Substitution analysis of a minibinder against a PadR family transcriptional regulator

Target, a PadR family transcriptional regulator from Clostridiaceae: MINSEISTNKLDLPGCNAFTTRNTNNDYKAAYNRMFLTKISSSSFLLLYTLFLLNKSSEPLYGAEMLTEIRRGVSYDIWGPSHGTYYPLLERMVTAGYIENAITTLSRKFYTITALGTEELKLKLYEFKPMLIESSKFFSNVLSEMYNE

Starting minibinder, 94 residues: SERENMELAGMFFQVGYQLGKIKNSPKFKKFSKEDQKDLNDALKEMKDYFKKHNKYFIPGEPFFIDNPKDREEFEKLVEKSDKLLERLVKKYFQ

In silico complex, binder last:
Amino acid sequence: MINSEISTNKLDLPGCNAFTTRNTNNDYKAAYNRMFLTKISSSSFLLLYTLFLLNKSSEPLYGAEMLTEIRRGVSYDIWGPSHGTYYPLLERMVTAGYIENAITTLSRKFYTITALGTEELKLKLYEFKPMLIESSKFFSNVLSEMYNE
Amino acid sequence: SERENMELAGMFFQVGYQLGKIKNSPKFKKFSKEDQKDLNDALKEMKDYFKKHNKYFIPGEPFFIDNPKDREEFEKLVEKSDKLLERLVKKYFQ
């Protein structure tokens, strides 16, 4: 089903209005404020998942690679962070010391996790797991009750 | 390879992000008229390519351009935009 929430032009870069053909603020506001049934913000989840991807990877990753994996793991119809939202998060994670740029130019930035980032990942995974379990149980119950599944 | 495709896509989006930051910076108003035009033209060209060929930019799917002409045009666009980014940074931000 194609509706106004599903746009073929989802690129929303800071300071580049030429890439945006629609106002993406309305499309992503709910996703960025709070994840349903959790107290974790959307940005905190993005940080967690980014650390997870980098920790399991044997090679440095580009931001576009990581964003693609994040978008695959979360339905596009429900939530889809833009490149313009994601790249500033990566910059903040570098500043915080959780990740670092490998040998890069401004156009060829790829990232690796640091020891500090690995410790942050362990903490975030521990905190997130019970929330995920309870959310999964809730939605399974809803599906069963409303649709006899 | 799939990795090389993601590197190319990564460069496209990173260059667009960085050029956008430059356009919004206070220094942009102090660029020469030619450099301002070059920056605006590059962003427009990248936007036009993205909109014209949005079928290659499906969220959550691996990046792949199956048309050789479209792929060559994309590679040239990325290279040209990257060189512009490098030149503007060297000229105005170093």

The target site combines helical residues, including Ala64, Glu65, Arg71, His83, Tyr87, Pro88 and Glu91, with loops around Tyr62 and Leu106 to Lys109. The starting binder meets it mainly through helix 1, with additional contacts from helix 4 and a loop. All structures and outcomes described here are computational predictions, not experimental observations. Each variant is built from and compared with the incumbent, the best design so far, which is initially the starting sequence.

(1) Glu7Asp in helix 1 is combined with Leu85Val in helix 4. Binder Glu7 rests against target Tyr62 and forms a salt bridge with target Arg108, while Leu85 only grazes target Leu106. The variant greatly underperforms in silico, and no reliable complex is predicted. The shorter aspartate may reach Arg108 poorly, but the effects of the two substitutions cannot be separated.

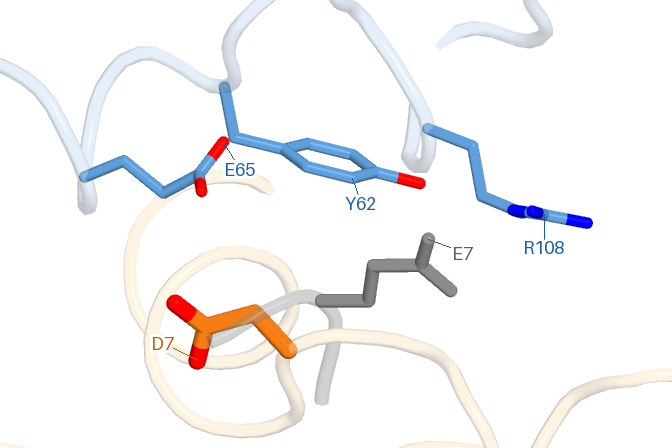
Glu7Asp, superposed on the earlier design's pose near target Tyr62, Glu65 and Arg108, with the old side chain gray, the new one orange and target residues blue. In every panel, a dashed line is a polar contact in that particular model; only those that persist from model to model count as bonds in the text.

(2) This variant pairs Pro59Asp, in a binder loop, with Asp82His in helix 4. The proline lies against target Arg71 and Tyr76, and Asp82 hydrogen-bonds to target Ser107. In silico, the pair underperforms by a wide margin. The binder cannot be placed with confidence; loss of the proline's packing, a poor fit for histidine, or both could be responsible.

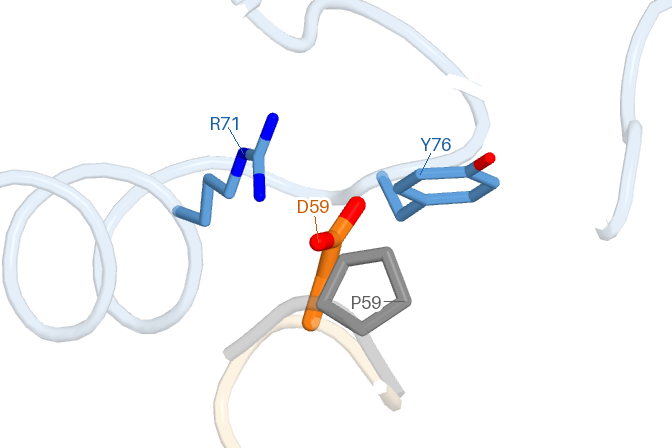
Pro59Asp, superposed on the earlier design's pose, with target Arg71 and Tyr76.

(3) Phe13Leu removes a helix 1 ring that contacts target His83 and Tyr87. The variant underperforms severely in silico, leaving the starting design as the incumbent. No dependable binding mode emerges, which suggests that the starting interface relies on the broad surface phenylalanine offers these two rings.

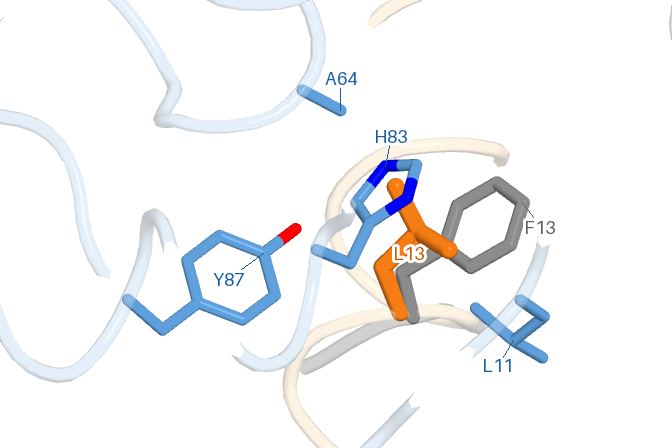
Phe13Leu, superposed on the earlier design's pose, with target Leu11, Ala64, His83 and Tyr87.

(4) Met46Ala truncates a helix 3 side chain that has no persistent target contact. It performs on a par with the incumbent and is not retained. The binder's placement shifts, but alanine also lacks a steady partner, probably explaining the indifference.

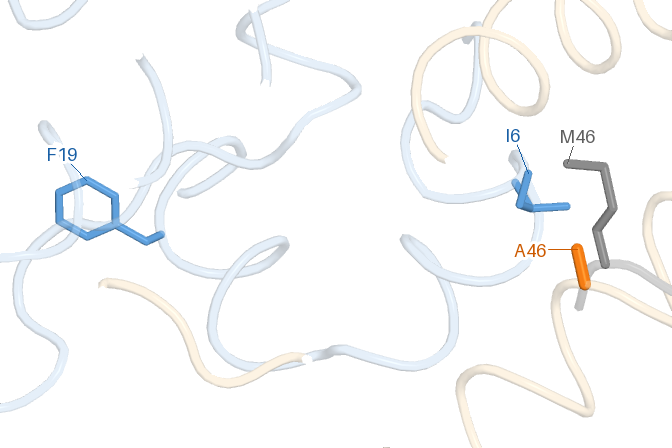
Met46Ala, with target Ile6 and Phe19.

(5) Gly10Asp adds a carboxylate to helix 1, where glycine only skims target Ala64, Tyr87 and Ser107. This variant outperforms the incumbent in silico and replaces it. In an adjusted pose, Asp10 fits against target Tyr62 and Ala64 and hydrogen-bonds to the Ala64 backbone and to Tyr87. A short acidic side chain probably suits this space because it both fills it and accepts hydrogen bonds from a backbone amide and a tyrosine hydroxyl.

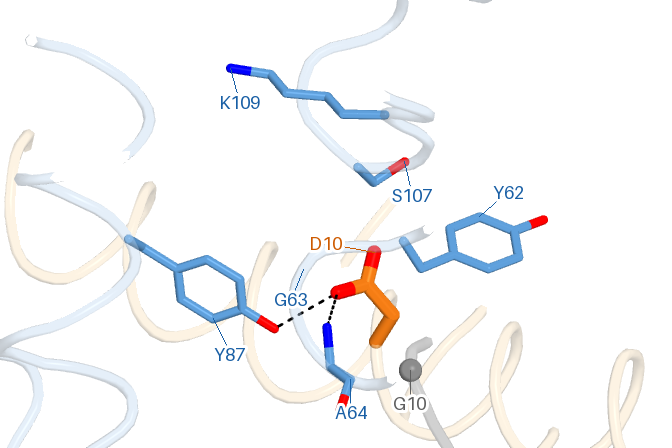
Gly10Asp, with target Tyr62, Gly63, Ala64, Tyr87, Ser107 and Lys109.

(6) Phe50Tyr adds a hydroxyl to a helix 3 ring with no consistent target partner. The computed outcome is essentially unchanged, and phenylalanine stays. Although the pose moves, tyrosine makes no lasting contact, so the hydroxyl apparently adds little.

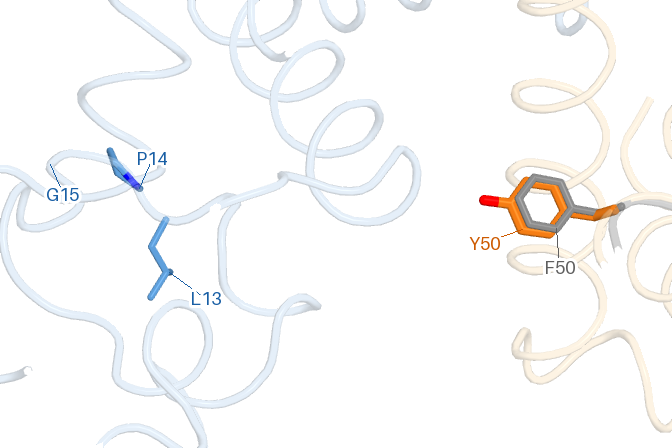
Phe50Tyr, with target Leu13, Pro14 and Gly15.

(7) Met46Leu puts a branched side chain in place of the unengaged helix 3 methionine. The variant roughly matches the incumbent and is set aside. As the binder repositions, Leu46 brushes target Ile2 and binder Gln18 loses contact with target Leu106. These changes seem either minor or mutually offsetting.

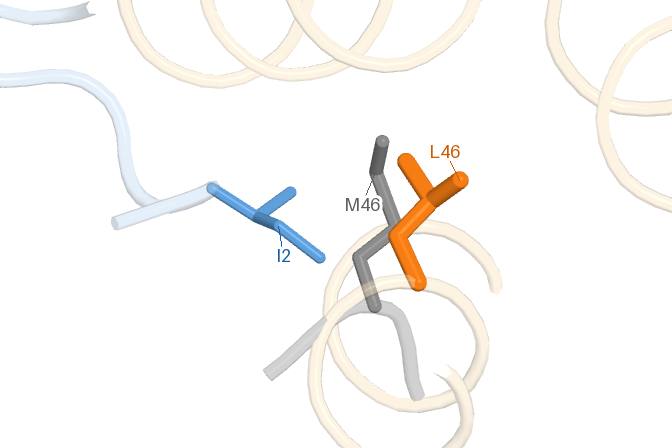
Met46Leu, with target Ile2.

(8) Phe13Leu is now made in the design carrying Asp10, where Phe13 still contacts target His83 and Tyr87. Performance in silico is comparable to the incumbent's, and the substitution is not kept. Leucine holds both contacts in a shifted pose, and binder Arg3 gains packing with target Tyr62. The contrast with variant 3 suggests that Asp10 anchors the helix well enough to tolerate a smaller hydrophobic residue here.

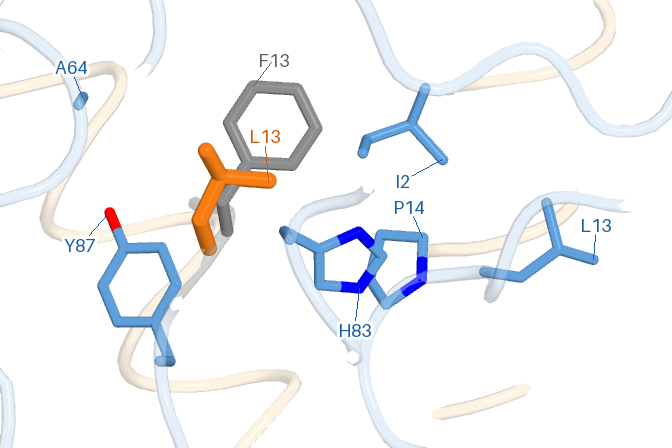
Phe13Leu, with target residues including Pro14, Ala64, His83 and Tyr87.

(9) Phe50Arg introduces a positive charge in helix 3, replacing a ring that has no stable target contact. The result is about even, so the incumbent stands. The pose changes, but arginine finds no regular partner either, consistent with a position that contributes little in this design.

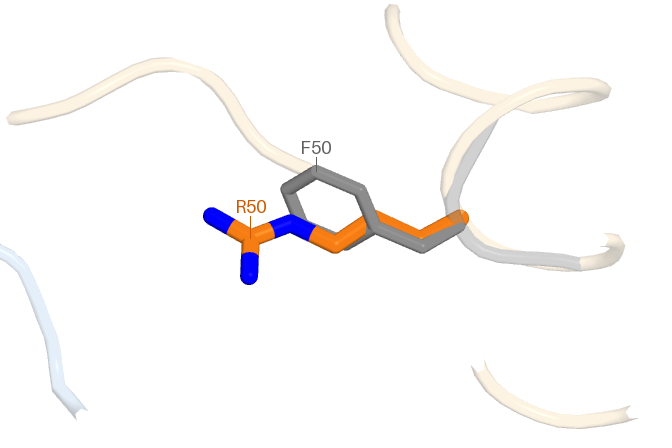
Phe50Arg, with the old binder superposed on the new pose and no target residue near enough to draw.

(10) Ala9Leu enlarges a helix 1 residue that makes no sustained contact with the target. In silico the variant outperforms the incumbent, and Leu9 is carried forward alongside Asp10. The binder resettles with leucine against target Ala64. The longer side chain probably helps by covering a nonpolar surface that alanine could not reach.

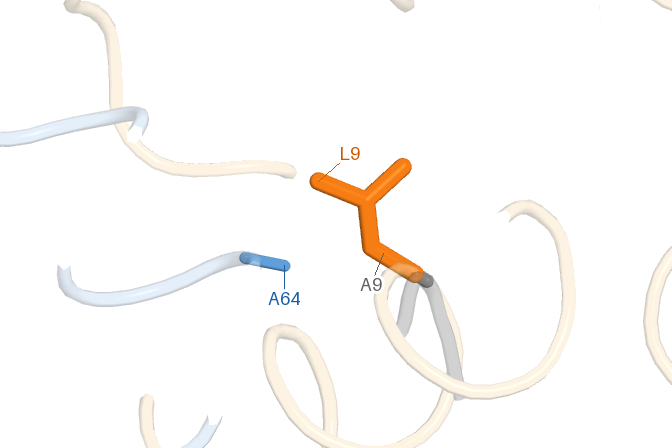
Ala9Leu, with target Ala64.

(11) Asp82Ser alters the helix 4 residue that hydrogen-bonds to target Ser107. It makes no appreciable difference and is not adopted. Serine retains only a glancing contact with Ser107, while binder Met11 gains packing there. The hydrogen bond thus appears dispensable in this design, or is compensated by the new contact.

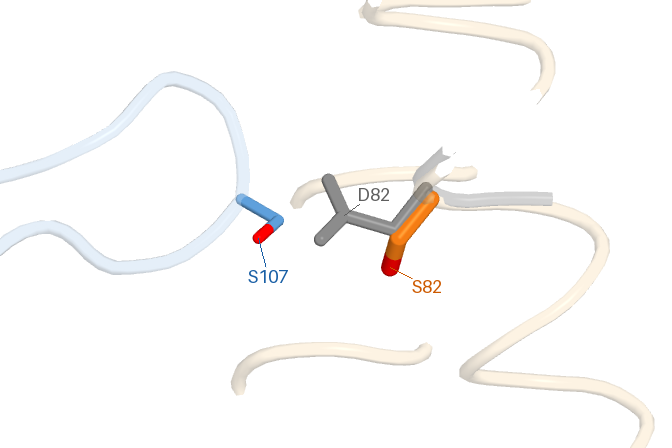
Asp82Ser, with target Ser107.

(12) Phe13Thr places a small polar residue in helix 1, where the ring now contacts target Asp12, Pro14, His83 and Tyr87. The variant underperforms in silico and is dropped. In a shifted pose, threonine keeps only His83 and Tyr87, although binder Arg3 gains contact with target Tyr62 and binder Gln14 hydrogen-bonds to target Tyr111. Threonine offers less nonpolar surface than phenylalanine or leucine and is less suited to a helix, either of which could explain the decline.

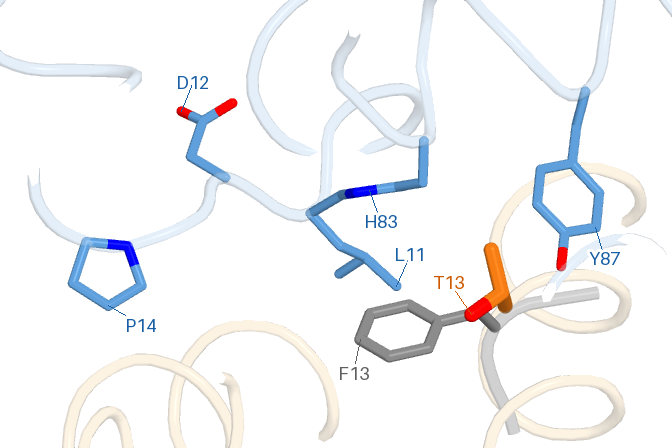
Phe13Thr, with target Leu11, Asp12, Pro14, His83 and Tyr87.

(13) Val15Tyr enlarges a helix 1 residue that sits against target Ser107. The two designs come out level, and valine remains. Tyrosine preserves the packing and adds a hydrogen bond to Ser107, while binder Gln14 trades its Ser107 contact for a hydrogen bond to target Tyr111. The added bonds may do little more than replace interactions with water.

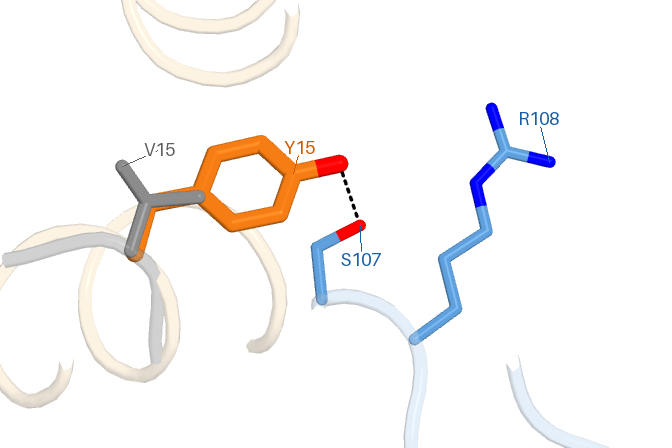
Val15Tyr, with target Ser107 and Arg108.

(14) Asn54Arg changes a helix 3 residue that touches and hydrogen-bonds to target Asn9. The substitution is neutral in silico and is not carried forward. Arginine instead hydrogen-bonds to the backbone of target Ile6 and to target Thr8, against which it also lies. One set of polar contacts seems to replace another of similar value.

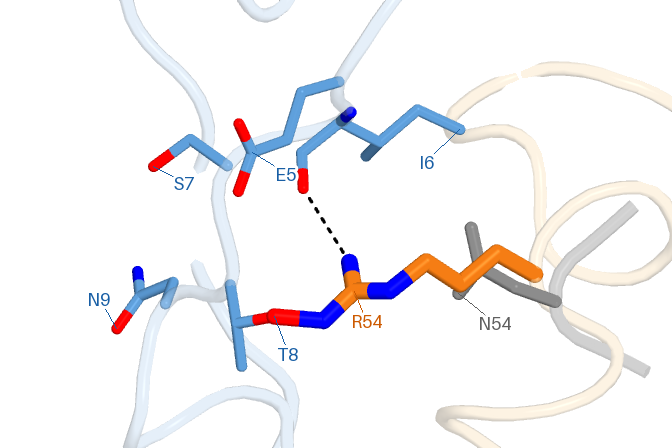
Asn54Arg, with target Glu5, Ile6, Ser7, Thr8 and Asn9.

(15) Leu43Gln introduces an amide in helix 3, where leucine makes marginal contact with target Gly15. The variant fares much like the incumbent, which is kept. Glutamine has no persistent partner on the target, suggesting that the original contact matters little.

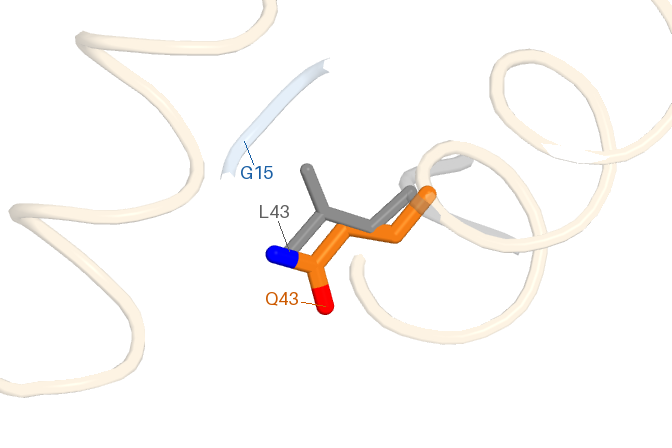
Leu43Gln, with target Gly15.

(16) Pro62Gln replaces a binder loop proline that does not steadily engage the target. Computed performance is similar, and proline is retained. Glutamine just reaches target Arg72, probably too lightly to influence the interface.

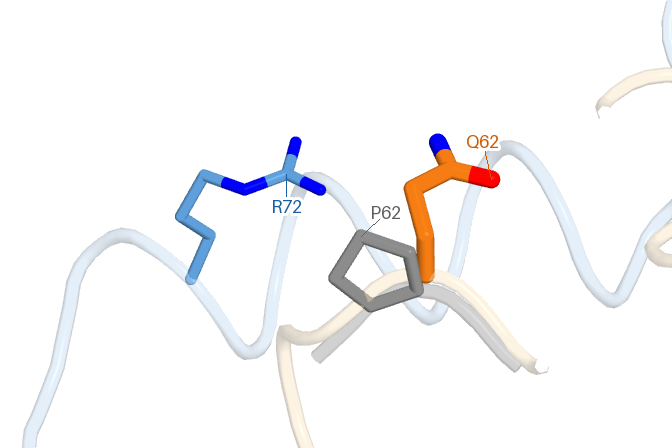
Pro62Gln, with target Arg72.

(17) Arg3Tyr exchanges a charge for a ring near the start of helix 1. Binder Arg3 forms salt bridges with target Glu59 and Glu65, lies along Glu65 and hydrogen-bonds to the backbone of target Pro60. The tyrosine variant underperforms in silico and is discarded. The pose shifts, and Tyr3 establishes no steady contact. A neutral ring presumably cannot replace a flexible, positively charged side chain at this acidic patch.

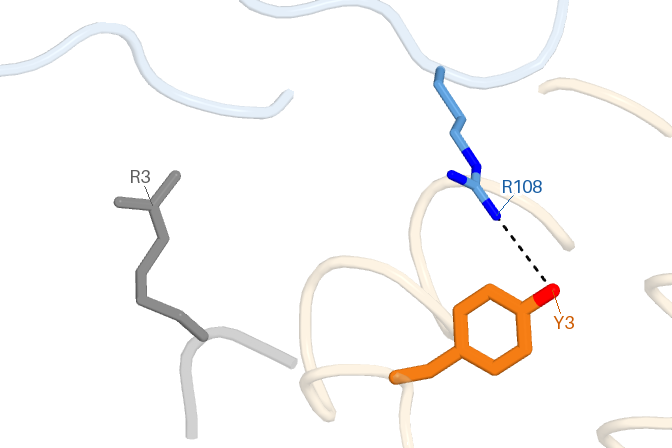
Arg3Tyr, with target Arg108 and the old binder superposed on the new pose.

(18) Gly16Glu and Tyr17Phe alter adjacent positions in helix 1. Binder Gly16 scarcely meets target Gly15, whereas Tyr17 contacts target Asn17, Tyr87, Pro88 and Glu91 and hydrogen-bonds to Glu91. The double variant outperforms the incumbent in silico, and both substitutions are kept. Glu16 hydrogen-bonds to target His83, while Phe17 stays against Tyr87, Pro88 and Glu91 but loses the hydrogen bond and the Asn17 contact. Binder Lys21 and Phe50 gain packing with target Glu91 and His83, respectively. Fuller engagement of His83 and replacement of a helical glycine may both help, but neither substitution is tested alone.

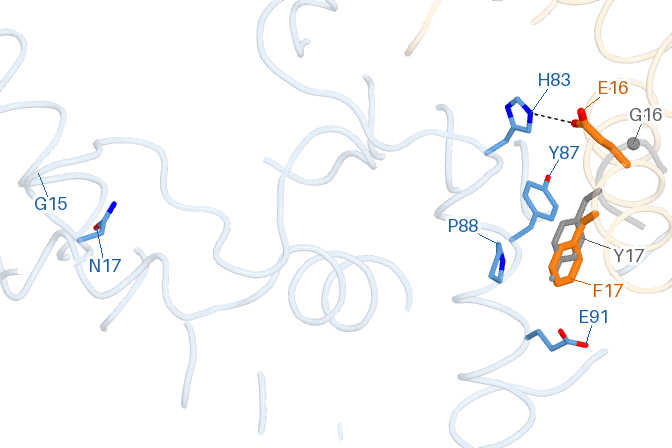
Gly16Glu and Tyr17Phe, with target Gly15, Asn17, His83, Tyr87, Pro88 and Glu91.

The best design overall is variant 18, carrying Ala9Leu, Gly10Asp, Gly16Glu and Tyr17Phe. It far outperforms the starting design in silico, and its interface is predicted with confidence.

Final sequence: SERENMELLDMFFQVEFQLGKIKNSPKFKKFSKEDQKDLNDALKEMKDYFKKHNKYFIPGEPFFIDNPKDREEFEKLVEKSDKLLERLVKKYFQ

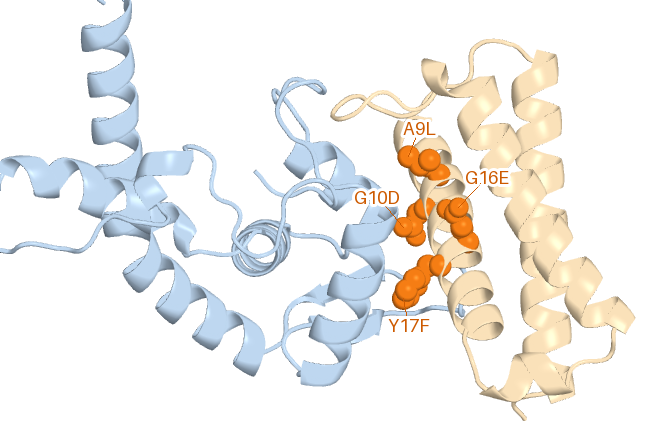
The final complex, with the target pale blue, the binder pale orange and side chains that differ from the start shown as orange spheres.

For this target, the predictions favor an interface carried by binder helix 1. Its preferred polar residues are arginine at position 3, facing target Glu65 and the Pro60 backbone, and aspartate at position 10, bonding to target Tyr87 and the backbone of Gly63 and Ala64. Hydrophobic bulk is favored at position 9, where leucine covers target Ala64, and at position 13, where phenylalanine meets target His83 and Tyr87. Glu16 and Phe17 are favored as a pair, supplying a hydrogen bond to target His83 and a ring against target Tyr87 and Pro88.

The predictions argue against replacing binder Arg3 with a neutral ring or Phe13 with a small polar residue, and leucine at position 13 is tolerated only in the design containing Asp10. Binder Glu7, paired with target Arg108, and binder Pro59, against target Arg71, are prudent to keep, although the evidence for each comes from a double substitution. The tested changes at binder positions 15, 43, 46, 50, 54 and 62, and serine at 82, bring no clear predicted advantage, even where they add hydrogen bonds.